The target is the reverse transcriptase RNase H-like domain-containing protein of Chenopodium quinoa.

Target sequence (residues written without a prefix): MTPPLLSKTADGKSLQLYLAVSTQAVSAVLAREAESQQLPVYYISKTLLSVETRYSSLEKLVLALVVASRKIRHYFETHPIVVKTNYSVKVVLRRPELTG

Starting antibody Fv (heavy chain H: and light chain L:, each numbered sequentially): VH: DVQLQESGPSLVKPSQTLSLTCSVTGDSITSGSWSWIRKFPGNRLEYMGYVRSSGNARYNPSLKSRISITRDTSKNQYYLDLNSVTTEDTATYYCANGNLEYWGQGTLVTVSA VL: DIVLTQSPATLSVTPGNSVSLSCRASQSEGVVPHWYQQKSHESPRLLIKYTFVLESGIPSRFSGSGSGTDFTLSINSVETEDFGMYFCQQVSDRSTTFGGGTKLEIK

Every structure and binding outcome here was computed, and none was measured in an experiment.

The first variant combined L:p.Tyr50Met with L:p.Ser92Tyr, and computed binding went down. L:Tyr50 in CDR-L2 had rested on the target's strands at Tyr18, Val29, Ala31 and Pro40, while L:Ser92 in CDR-L3 only grazed Leu39. The variant could not be placed reliably, so neither mutation could be singled out. The starting Fv remained the working design.

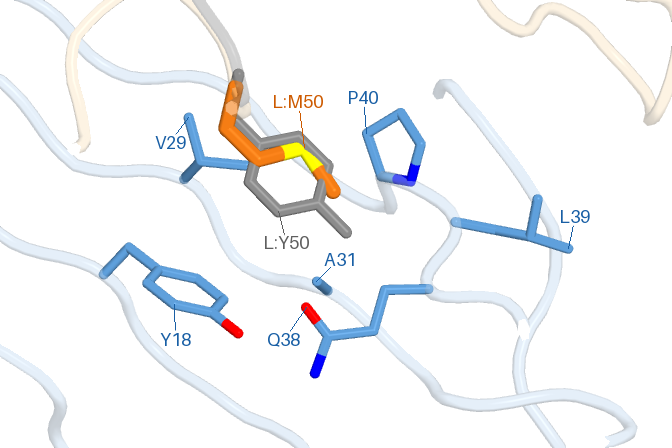
L:p.Tyr50Met near Tyr18, Val29, Ala31 and Pro40, with the old side chain gray, the new one orange and target residues blue. These views use one predicted model apiece and draw its polar contacts as dashes; the text follows the consensus of the predictions, so the two can differ.

Pairing H:p.Ser33Val with L:p.Phe52Gly gave a poorer predicted binder. H:Ser33 in CDR-H1 had hydrogen-bonded to the Glu35 backbone, and L:Phe52 in CDR-L2 had covered Ala20, Ser27, Ala28, Val29 and Tyr43. Losing either the hydroxyl or the ring could have hurt, but no dependable model emerged to settle it. Both were discarded.

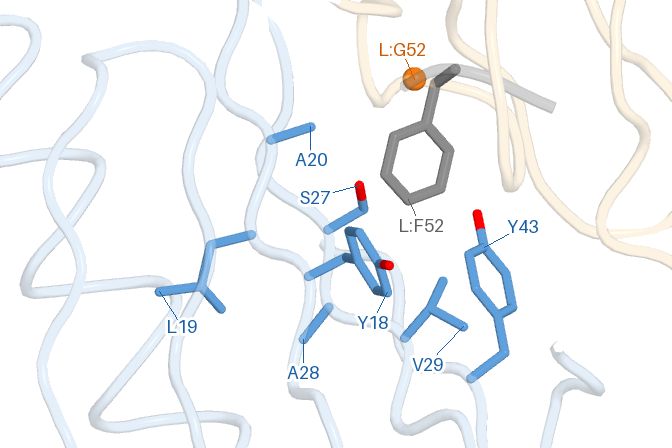
L:p.Phe52Gly near Ala20, Ser27, Val29 and Tyr43.

With L:p.Val53Tyr, predicted affinity was higher. Valine at this CDR-L2 position had touched only Tyr18. Tyrosine kept that contact, extended to Lys84 and Thr85, and hydrogen-bonded to the Thr85 backbone. A broad ring with a polar tip probably suited a surface where an aromatic side chain lies near exposed backbone. This became the working design.

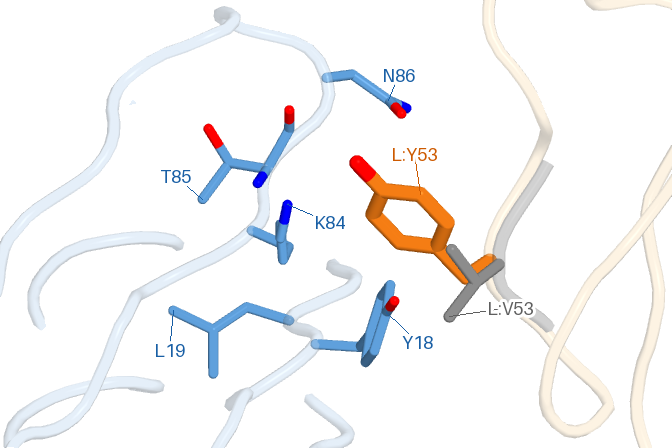
L:p.Val53Tyr near Tyr18, Lys84 and Thr85.

H:p.Tyr50His with L:p.Tyr50Arg left computed binding about level. In CDR-H2, histidine gave up tyrosine's hydrogen bond and most of its contact with Gln37. The light-chain arginine still lay against Tyr18 and Val29, but lost Ala31, Gln38 and Pro40. New contacts elsewhere, including L:Val32 against Val29, may have compensated. The working design was unchanged.

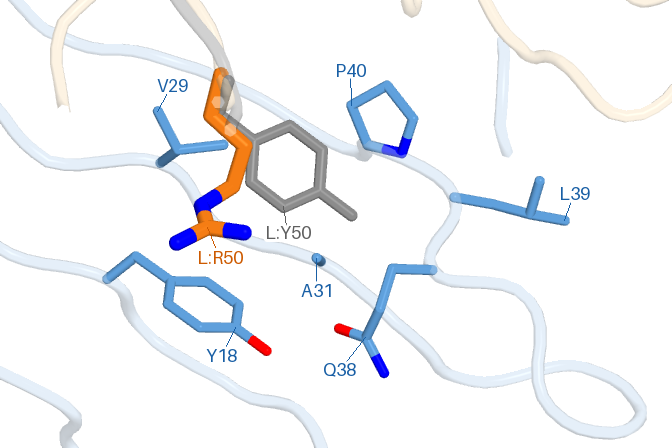
L:p.Tyr50Arg near Tyr18, Val29, Ala31 and Gln38.

After H:p.Gly32Val and H:p.Ser33Leu, predicted affinity was much the same. Valine settled against Ser36, which glycine had only brushed. Leucine lost serine's hydrogen bond to the Ser36 backbone, but leaned on Gln37 and bonded to Glu35 backbone to backbone. CDR-H1 seemed merely to have traded contacts, and the pair was not kept.

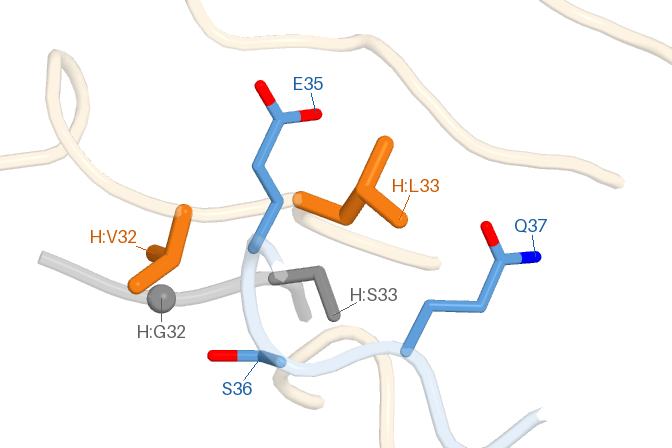
H:p.Gly32Val and H:p.Ser33Leu near Glu35, Ser36 and Gln37.

Computed binding went up with H:p.Asn99Phe and L:p.Asp93Tyr. In CDR-H3, asparagine had touched Gln38 and hydrogen-bonded to its backbone, whereas phenylalanine spread across Glu33, Glu35, Ser36 and Gln38. Even polar residues offer carbon atoms for a ring to rest on. In CDR-L3, tyrosine gave up aspartate's salt bridge to Arg32 and scarcely reached Leu39. The binder also shifted, adding hydrogen bonds from H:Ser53 to Glu35 and from L:Tyr50 to Glu33. Neither mutation could take sole credit, and both were carried forward.

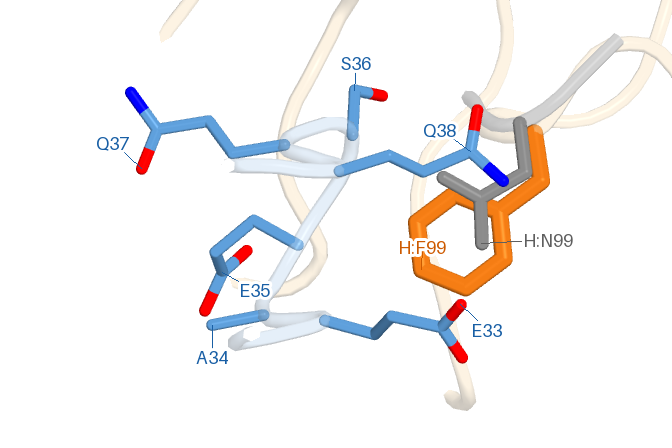
H:p.Asn99Phe near Glu33, Glu35, Ser36 and Gln38.

Predicted affinity was lower with H:p.Ser33Asp and H:p.Arg52Thr. Aspartate hydrogen-bonded to Ser36 where serine had bonded to Glu35, threonine lost arginine's faint contact with Glu35, and the H:Ser53 bond to Glu35 disappeared. Adding a negative charge and removing a positive one beside a glutamate was plausibly unfavorable. The pair was dropped.

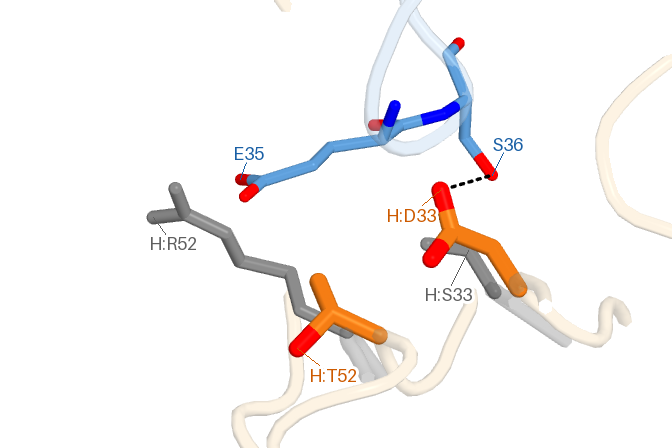
H:p.Ser33Asp and H:p.Arg52Thr near Glu35 and Ser36.

L:p.Tyr50Asn alone made a much poorer predicted binder. Tyrosine had spanned Tyr18, Val29, Ala31 and Gln38 while hydrogen-bonding to Glu33. No trustworthy placement was found with asparagine, which may have been too short and polar to cover the Tyr18 and Val29 surface that arginine had still reached. Tyrosine stayed.

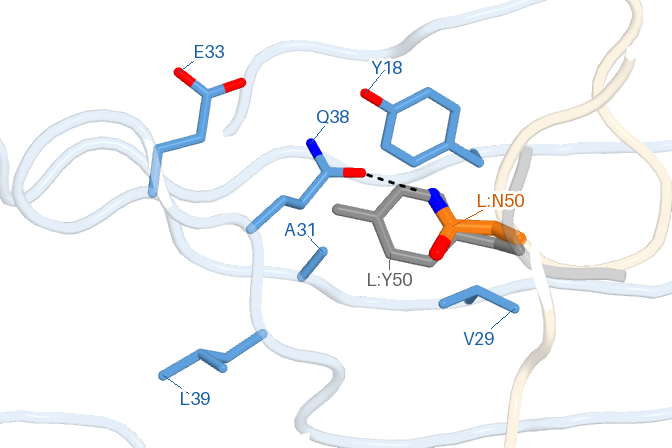
L:p.Tyr50Asn near Tyr18, Val29, Ala31 and Glu33.

L:p.Gly30Met gave a better predicted binder. Glycine in CDR-L1 had only skimmed Leu6 and Pro40. Methionine reached Leu6 and Tyr43, and the backbone of framework residue L:Gly68 gained a hydrogen bond to Tyr43. The flexible, nonpolar side chain apparently filled unused space beside hydrophobic residues, and it joined the working design.

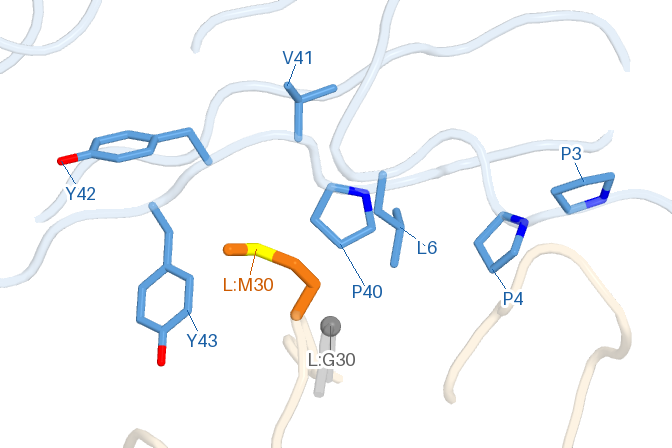
L:p.Gly30Met near Leu6, Pro40 and Tyr43.

Under H:p.Phe99Asp and L:p.Tyr50Trp, computed binding went down. Aspartate held Gln38, with a hydrogen bond to its backbone, but abandoned phenylalanine's contacts with Glu33, Glu35 and Ser36. Tryptophan kept most of tyrosine's contacts and added Leu39 and Pro40, yet lost the bond to Glu33. An acid near glutamates and a missing hydroxyl were both possible causes. Neither mutation was retained.

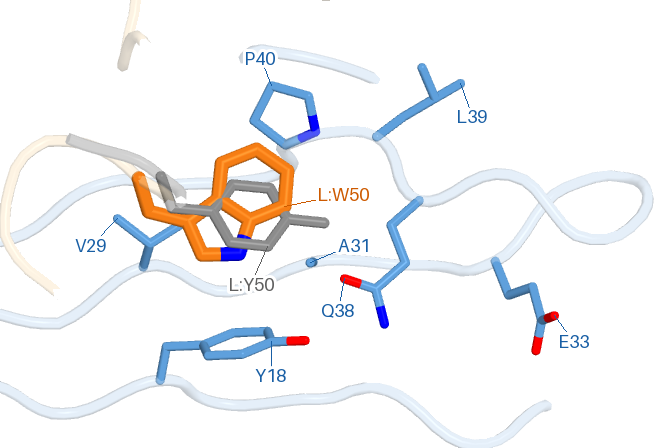
L:p.Tyr50Trp near Tyr18, Val29, Glu33 and Pro40.

Predicted affinity was far lower with L:p.Tyr53Leu. Leucine touched Tyr18 and Ala20 but lost tyrosine's reach to Lys84 and Thr85, and the hydrogen bond from L:Lys49 to Tyr18 vanished. As with the original valine, hydrophobicity alone seemed insufficient here. The working design kept its tyrosine.

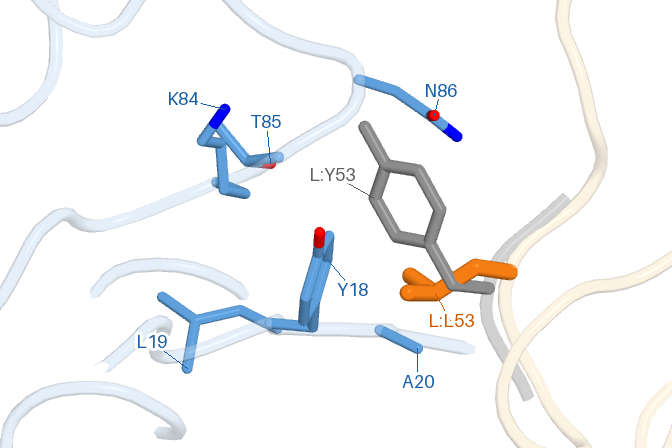
L:p.Tyr53Leu near Tyr18, Ala20, Lys84 and Thr85.

Combining H:p.Arg52Pro with L:p.Tyr53Leu sent computed binding sharply down. Proline sat against Glu35 more fully than arginine had, but leucine again exchanged Lys84 and Thr85 for Ala20. Since leucine had caused a large drop by itself, this said little about proline. Both were set aside.

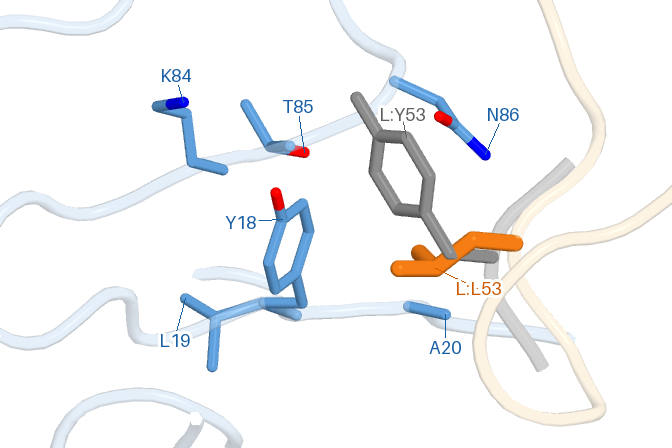
L:p.Tyr53Leu, from the variant with H:p.Arg52Pro, near Tyr18, Ala20 and Thr85.

The variant with H:p.Phe99Trp and L:p.Glu29Asp was a poorer predicted binder. Tryptophan kept phenylalanine's packing against Glu33, Ser36 and Gln38, and replaced that against Glu35 with hydrogen bonds to the Ala34 and Glu35 backbone. Neither acid at L:29 contacted the target consistently. The contacts did not clearly explain the decline, and the working design stood.

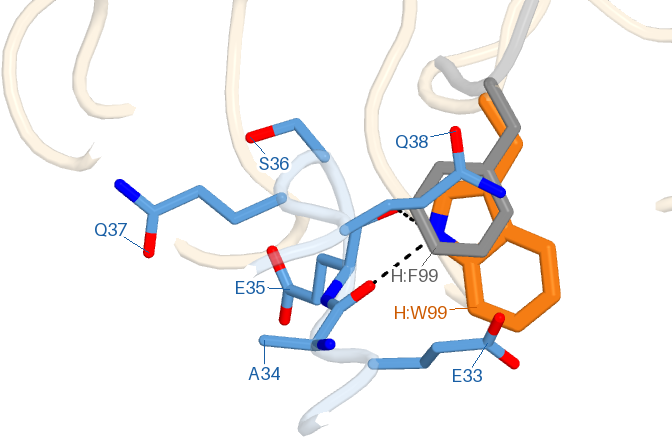
H:p.Phe99Trp near Glu33, Ala34, Glu35 and Gln38.

With L:p.Tyr53Gln and L:p.Arg94Lys, predicted affinity was much lower. Glutamine stayed on Tyr18 and hydrogen-bonded to Asn86, but lost Lys84 and Thr85. Position L:94 made no lasting contact before or after. Although glutamine was not tested alone, the pattern echoed valine and leucine, suggesting that the ring's coverage mattered. The pair was rejected.

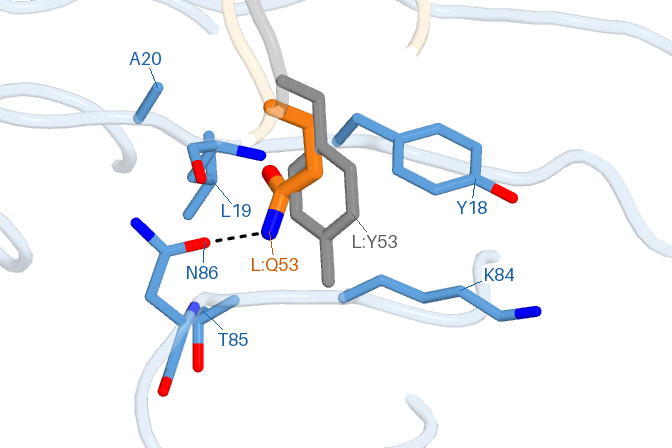
L:p.Tyr53Gln near Tyr18, Lys84, Thr85 and Asn86.

L:p.Val32Leu together with L:p.Val91Thr made computed binding go up. In CDR-L1, valine had touched only Pro40, while the longer leucine also reached Val29 and Tyr43. In CDR-L3, threonine, like valine, only skirted the stretch from Ser36 to Leu39. Fuller hydrophobic packing by leucine was the likelier explanation, though it was never isolated. Both entered the working design.

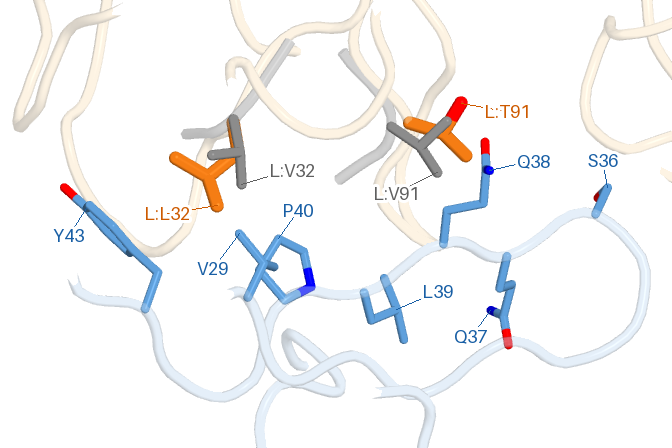
L:p.Val32Leu and L:p.Val91Thr near Val29, Leu39, Pro40 and Tyr43.

H:p.Ser33Leu with L:p.Leu54Asp produced a far poorer predicted binder. The heavy-chain leucine lay against Ser36 and Gln37, losing serine's contact with Glu35 and its bond to the Ser36 backbone. H:Ser53 also lost its bonds to Glu35, although H:Arg52 gained a salt bridge there. In CDR-L2, the backbone hydrogen bond from L:54 to Asn86 disappeared. H:Leu33 had been tolerated earlier, which hinted at the aspartate, but the background had since changed. Neither was adopted.

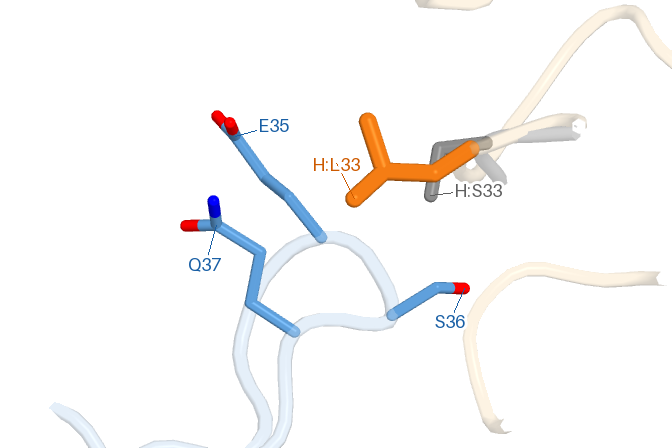
H:p.Ser33Leu near Glu35, Ser36 and Gln37, with the old binder overlaid on the new pose.

The best design overall carried H:p.Asn99Phe, L:p.Gly30Met, L:p.Val32Leu, L:p.Val53Tyr, L:p.Val91Thr and L:p.Asp93Tyr. It was a far better predicted binder than the starting Fv, with a confidently modelled interface.

Final sequences: VH: DVQLQESGPSLVKPSQTLSLTCSVTGDSITSGSWSWIRKFPGNRLEYMGYVRSSGNARYNPSLKSRISITRDTSKNQYYLDLNSVTTEDTATYYCANGFLEYWGQGTLVTVSA VL: DIVLTQSPATLSVTPGNSVSLSCRASQSEMVLPHWYQQKSHESPRLLIKYTFYLESGIPSRFSGSGSGTDFTLSINSVETEDFGMYFCQQTSYRSTTFGGGTKLEIK

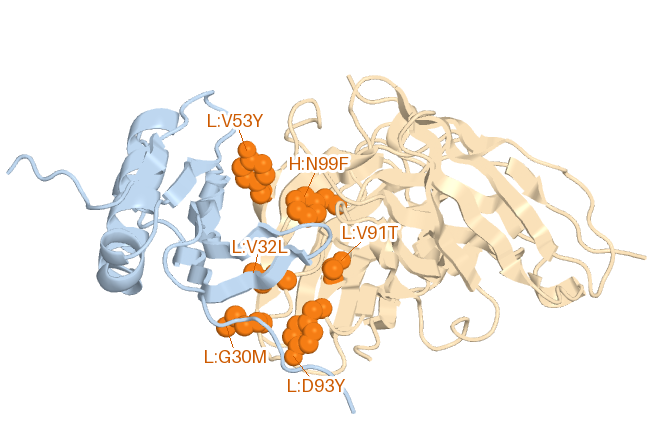
The whole final complex, with the target pale blue, the binder pale orange and side chains that differ from the start as orange spheres.

For this target, the predictions favored an aromatic CDR-L2 laid across the strands. The clearest preference was for tyrosine at L:53, reaching from Tyr18 to Lys84 and Thr85. Tyrosine at L:50 covered Tyr18, Val29 and Ala31 while bonding to Glu33, though arginine was tolerated in one pairing, and L:Phe52 covered Val29 and Tyr43. Larger nonpolar side chains were favored around Pro40 and Tyr43, namely methionine at L:30 and probably leucine at L:32. Around the Glu35 and Ser36 loop, the best model used phenylalanine at H:99 and small hydrogen-bonding serines at H:33 and H:53.

The predictions argued against asparagine at L:50 and against the smaller, nonaromatic residues tried at L:53. With less certainty, because these mutations came in pairs, they also disfavored glycine at L:52, tryptophan at H:99, and aspartate at H:33, H:99 or L:54.